# A nanobody against a KEOPS complex Pcc1-like subunit

The target was a KEOPS complex Pcc1-like subunit from unclassified Halobacteriales, possibly a single domain of it.

Target sequence: MMILHKTRGDQHATERTFRVRTAIRVPRNDGSELLADATRRVETTEGVDSAEVVELHGVDPGLSATTVRLEIRVDAKLEVAVLERRLADAPGVETVGNVERE

Starting nanobody, numbered sequentially along the chain: QVQLQESGGGSVQAGGSLTLSCAASGYNKNIVASGWFRQAPGKENEGVAAIKYDTGKTTYADSVKGRFTISRDNAKDTVYLRMNSLKPEDTAIYYCASWLLSADIQEFNKYWGQGTQVTVSS

The two are predicted to dock like this:
Amino acid sequence: MMILHKTRGDQHATERTFRVRTAIRVPRNDGSELLADATRRVETTEGVDSAEVVELHGVDPGLSATTVRLEIRVDAKLEVAVLERRLADAPGVETVGNVERE
Amino acid sequence: QVQLQESGGGSVQAGGSLTLSCAASGYNKNIVASGWFRQAPGKENEGVAAIKYDTGKTTYADSVKGRFTISRDNAKDTVYLRMNSLKPEDTAIYYCASWLLSADIQEFNKYWGQGTQVTVSS
């Protein structure tokens, strides 16, 4: 049915700011860089320009990894659906929800 | 800073029991979870059990389920690991760990005790 994704070539695409609720699993972490590691996983997602933790909703320590539930402000030149899909595919990201444009 | 001190280690024959204690001192009001890890000679550090303070939820490594129990007393300063049906394979240095989340925070930190030896002989 659909259709190859077109490559984005529009250098005039508008930077948008999003609020994202996400749960991110960070393996074998001593804790001192947990939020930074989680943020980096979002920041390195294709098309994301920057990410900043706005709120920590919870922490689920485990024996092999710690999962953090975060609200993150994300700046990107992406449509919501694209951002949501790419974040969901990022390493360690377990859930992506409530992606809302600010 | 929080300081963690393990106690209760020792030698026991297979099938025996031990209870380890982990006492927290210093500034400890931000502890959100605690756990036990172990390291046998020549092996990597292994998570054994953890308890979340807000819910009381516990998790266990498969190798110890049904034999070990993690618990916390009402004062919230001490965490225990009751170890039953001990096997020679449980021989290791056991470390207490606590996860602290500071209230206004950019930091989530894991602190370790110095360890206590458990030796299980056949």

All structures and binding outcomes described here were predicted by computation, and none came from an assay.

## The CDR3 loop

What L101F did to predicted binding was strengthen it greatly. The starting nanobody had no reliable placement on the target, whereas the mutant laid F101 of CDR3 against target L56, H57, G58 and V59. A broad, nonpolar ring probably covered this stretch better than leucine could. The mutant became the working design.

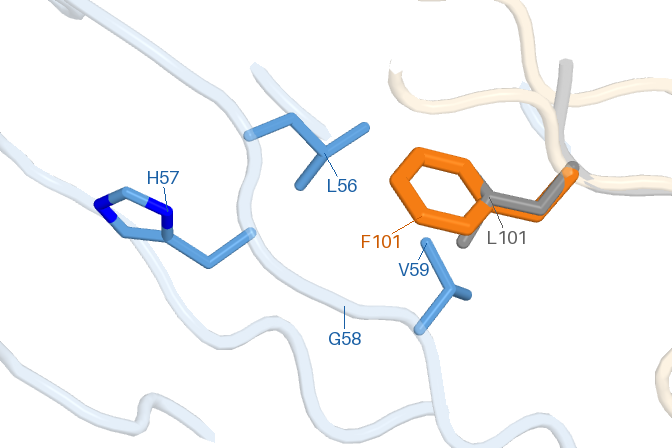
L101F, with the old binder laid onto the new pose, shows the old side chain in gray, the new in orange and target L56, H57, G58 and V59 in blue. Throughout, dashed lines are the polar contacts of just the one model drawn; the text counts only contacts that most of the models share.

With W99R introduced, predicted affinity fell sharply. The tryptophan had rested on target P61 and hydrogen-bonded to the backbone of target N29, but the mutant could not be placed with confidence. Arginine can also donate hydrogen bonds, so the likelier loss was the aromatic face, a natural partner for proline.

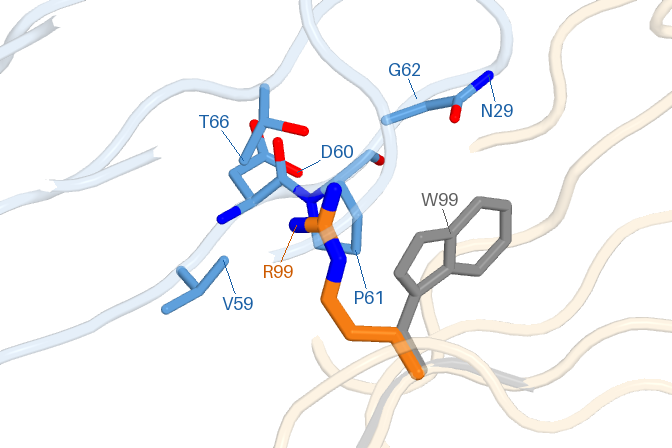
W99R is overlaid on the earlier pose near target N29, P61 and T66.

Checked in silico, F101N looked like a major downgrade. The ring's contacts with target L56 through V59 gave way to an uncertain binding mode. A small polar amide was presumably poor cover for leucine and valine.

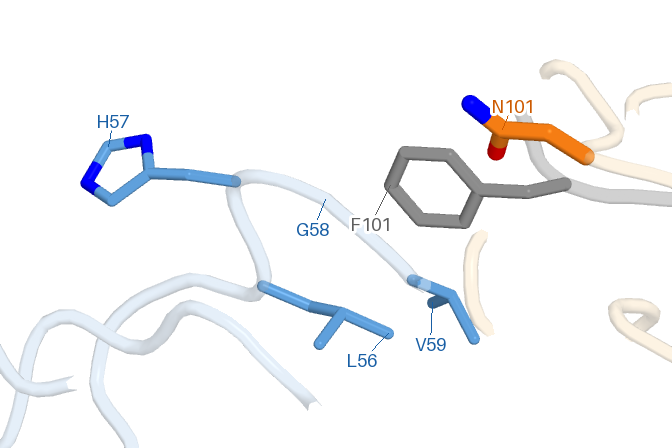
F101N is overlaid on the earlier pose beside target L56 through V59.

The predicted effect of Q106K on binding was negative. Glutamine had lain against target E55 and L56 and hydrogen-bonded to the L56 backbone. Lysine only grazed target V54 and L56, forming no salt bridge with E55, and binder V32 lost touch with target P61. The working design still carried L101F alone.

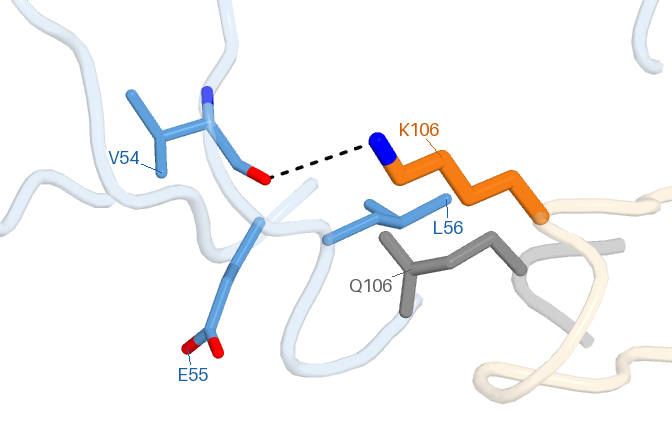
Q106K is shown with target V54, E55 and L56.

## CDR3 positions 108, 101 and 110

What F108H did to modelled binding was weaken it severely. Phenylalanine had nestled among target D30, G31, L34, V59 and P61, and with histidine no dependable arrangement emerged. The imidazole was probably too polar for the hydrocarbon side chains lining this site.

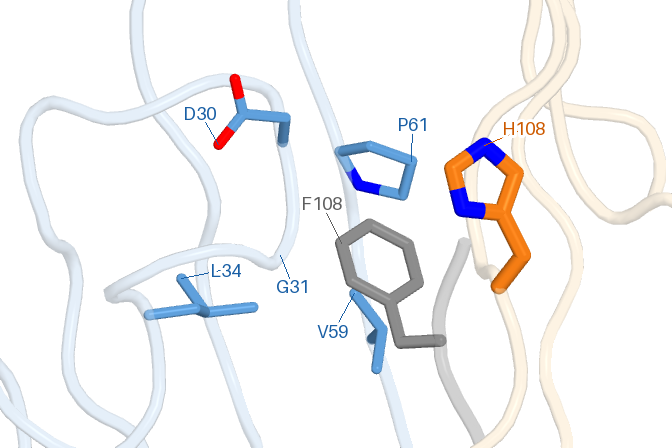
F108H is overlaid on the earlier pose among target D30, G31, L34, V59 and P61.

With F108S introduced, computed affinity also dropped steeply, and the binder's position was again unresolved. Serine offered little nonpolar surface to replace the ring against target L34, V59 and P61.

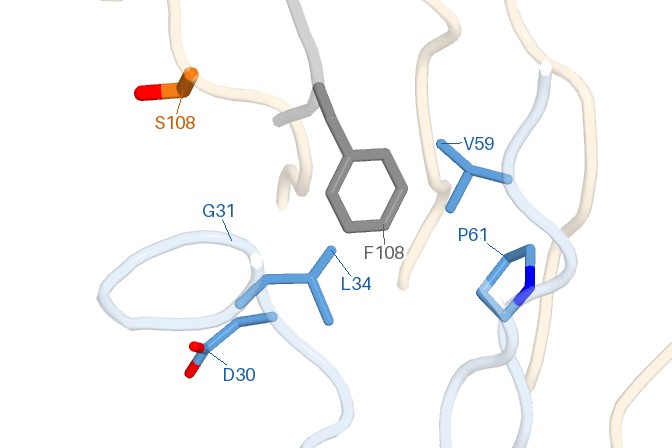
F108S is overlaid on the earlier pose near target L34, V59 and P61.

In silico, F108Y looked like a downgrade. Tyrosine kept target G31, L34 and V59 but lost D30 and P61. Elsewhere, binder V32 and A50 parted from target P61 and L63, respectively, and binder W99 lost its hydrogen bond to target N29. The added hydroxyl, which found no partner on the target, may have unsettled the fit.

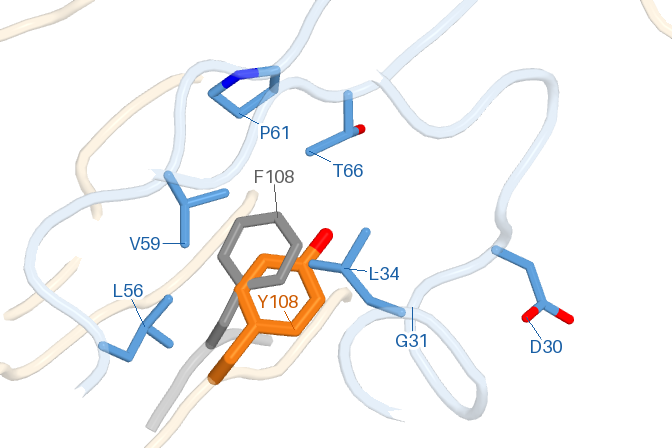
F108Y is shown with target D30, G31, L34, V59 and P61.

The computed effect of F101Y was strongly negative. Tyrosine gained a hydrogen bond to the backbone of target L56 and still touched L56, G58 and V59, but it left H57, and binder Q106 no longer lay against target L56. These modest differences did not fully explain so large a loss, though they showed that a new hydrogen bond need not be an improvement.

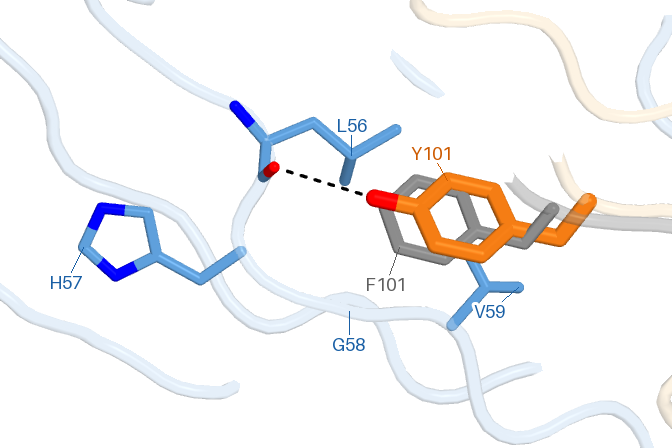
F101Y is shown beside target L56, H57, G58 and V59.

What K110M did to predicted binding was weaken it. Lysine had hydrogen-bonded to the backbone and side chain of target N29 and leaned on D30, which methionine merely brushed. Binder F37 gained contact with target R28, but the binder's V32 left target P61 and its W99 stopped bonding to target N29. This polar edge apparently suited a hydrogen-bond donor, and K110 stayed.

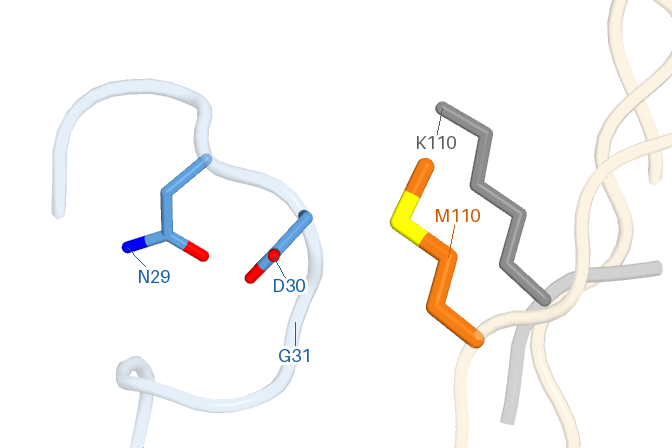
K110M is shown near target N29, D30 and G31.

With F108L introduced, predicted affinity rose markedly, and the binder shifted on the target. Leucine gave up the ring's contacts with target D30, G31 and P61 and settled against L34, L35 and V59, while its backbone hydrogen-bonded to target E33 and the L34 backbone. A smaller, branched hydrocarbon may have let the main chains approach.

The shift reached the other loops. Binder V32 moved from target P61 to V59, binder A50 moved from target L63 to P61, and binder K52 gained a hydrogen bond to the target V59 backbone. L101F/F108L became the working design.

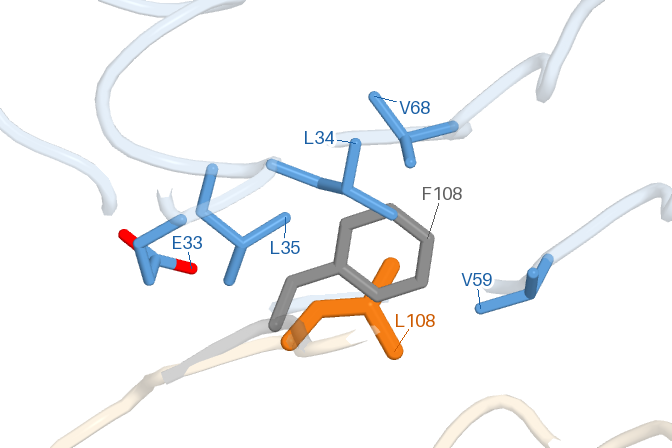
F108L, with the old binder laid onto the new pose, is shown among target E33, L34, L35, V59 and V68.

## CDR3 beside target E33, L35 and L56

Checked computationally, F101V looked like a step down. In the shifted pose phenylalanine had spanned target L35 and L56, whereas valine reached only L56. New contacts of binder I105 with target L56 and binder F37 with target R28 did not compensate. Position 101 seemed to need reach as well as nonpolar character.

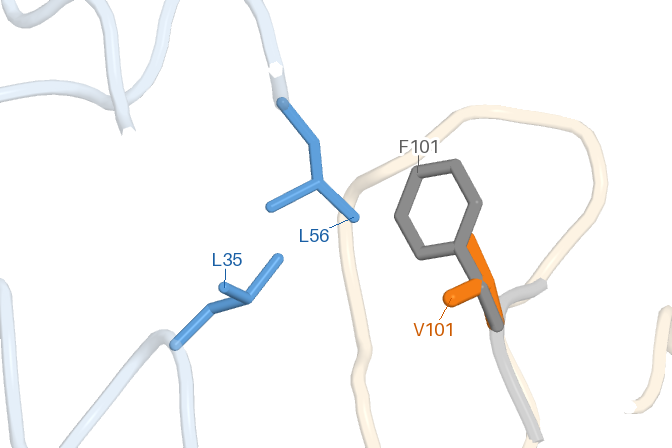
F101V is shown with target L35 and L56.

The predicted effect of E107S was about neutral. Serine lay against target E33, as glutamate had, and binder F37 picked up target R28. Removing a negative charge beside an acidic residue brought no clear benefit, so the working design kept E107.

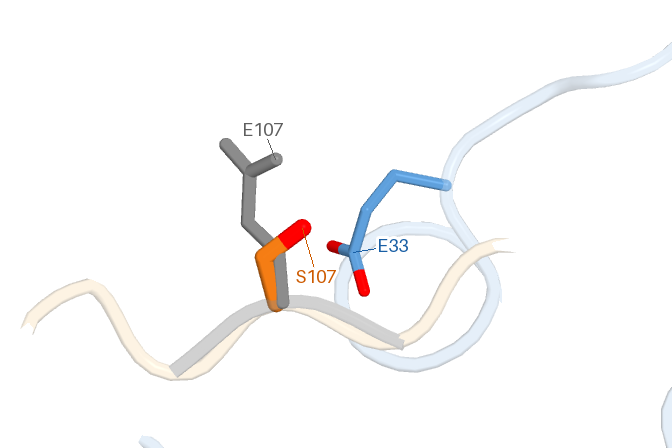
E107S is shown next to target E33.

What F101Y/L108N did to modelled binding was weaken it drastically. F101 had covered target L35 and L56, and L108 had engaged target E33, L34, L35 and V59, but the mutant had no trustworthy placement. Both changes brought polarity to nonpolar contacts. Because F101Y had already fared badly alone in the earlier pose, the part played by L108N remained unknown.

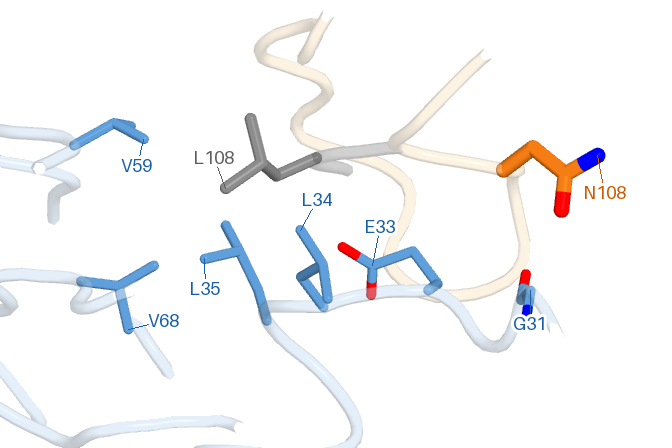
L108N from this mutant is overlaid on the earlier pose near target E33, L34, L35 and V59.

## CDR2 and target residues 59 to 63

With T59Q introduced into the binder's CDR2, predicted affinity fell a long way. Glutamine kept threonine's contact with target L63 and added a hydrogen bond to its backbone, but the pose moved. Binder K110 returned to target N29 and D30, while binder V32 and K52 lost target V59 and binder A50 lost target P61. The longer side chain seemed to gain its bond at the expense of the wider fit.

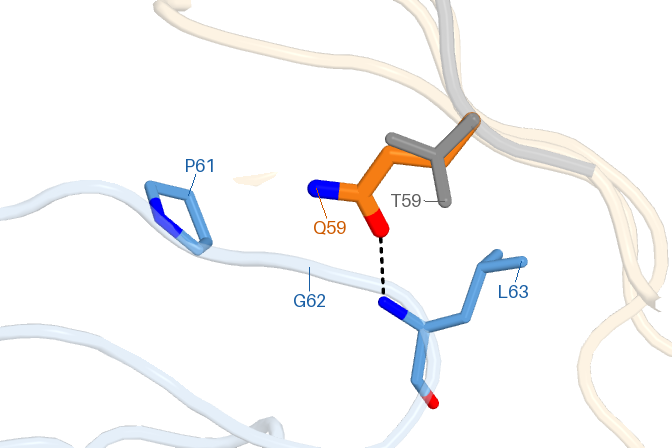
T59Q, with the old binder laid onto the new pose, is shown by target P61, G62 and L63.

In silico, K52Y looked like a large downgrade. Lysine had hydrogen-bonded to the target V59 backbone, formed a salt bridge with D60 and touched P61, although it sat near the like charge of target R69. Tyrosine lay on D60 and P61 and bonded to the P61 backbone instead. The binder shifted, its V32, A50 and T59 losing target V59, P61 and L63, respectively. Despite new contacts elsewhere, the ring was probably too bulky to preserve the arrangement.

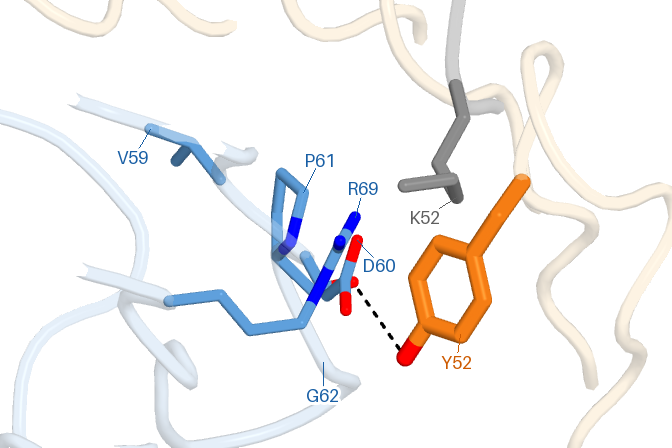
K52Y is shown with target V59, D60, P61, G62 and R69.

The computed effect of K52H/L108K was strongly negative. No convincing complex retained lysine's bonds to target V59 and D60 or leucine's fit against target L34, L35 and V59. Placing a charge in the nonpolar site at binder position 108 was a plausible cause, but neither change was tested alone.

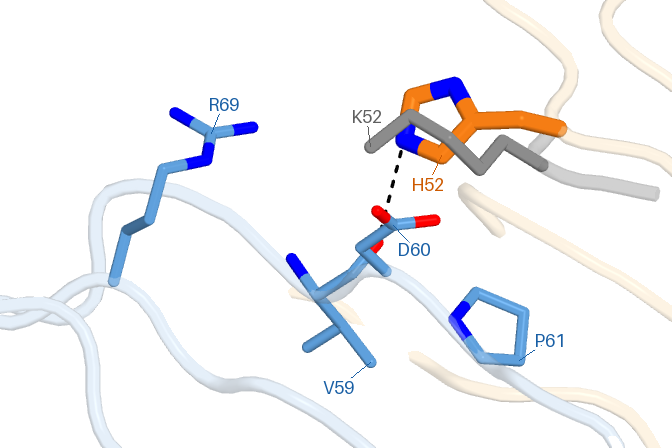
K52H from this mutant is shown near target V59, D60, P61 and R69.

What K52N/Q106L did to predicted binding was strengthen it. Asparagine kept the hydrogen bond to the target V59 backbone and the contact with P61, replaced the D60 salt bridge with a hydrogen bond, and removed the positive charge near target R69. At binder position 106, leucine gave up glutamine's bond to the target V54 backbone and only skimmed target E33, L35, V53 and V54. Binder F37 also met target R28. Relief of charge repulsion may have helped, but the gain could not be assigned to either change, and both were kept.

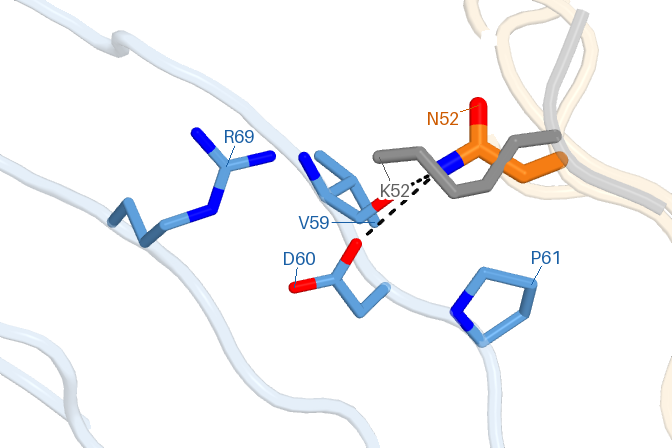
K52N from this mutant is shown with target V59, D60, P61 and R69.

## The interface as a whole

The best design was K52N/L101F/Q106L/F108L. It was predicted to bind far better than the starting nanobody, with a confidently modelled interface.

Final sequence: QVQLQESGGGSVQAGGSLTLSCAASGYNKNIVASGWFRQAPGKENEGVAAINYDTGKTTYADSVKGRFTISRDNAKDTVYLRMNSLKPEDTAIYYCASWLFSADILELNKYWGQGTQVTVSS

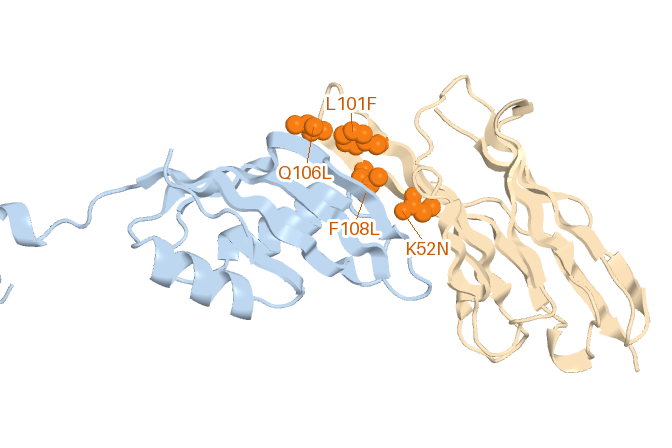
The final complex shows the target in pale blue, the binder in pale orange and the side chains that differ from the start as orange spheres.

The predictions favored nonpolar CDR3 side chains of well-matched shape: phenylalanine at 101 against target L56, leucine at 108 against target L34, L35 and V59, and tryptophan at 99 against target P61 and T66. Backbone hydrogen bonds from binder L108 to target E33 and L34 accompanied this packing.

Around that core, the favored arrangement set binder V32 on target V59, binder A33 and A50 on target P61, and the short binder T59 on target L63. Framework F37 and N45 met target R28. At binder position 52, the predictions suited a ring-free polar side chain able to bond to target V59 and D60, with asparagine tested only alongside Q106L. Position 107 tolerated either glutamate or serine.

The predictions disfavored polar groups at binder positions 101 and 108, even a tyrosine hydroxyl, along with valine at 101, arginine at 99, tyrosine at 52 and glutamine at 59. Lysine at 106 and methionine at 110 also fared worse in the earlier pose. Above all, they favored keeping the whole interface seated over adding a local hydrogen bond.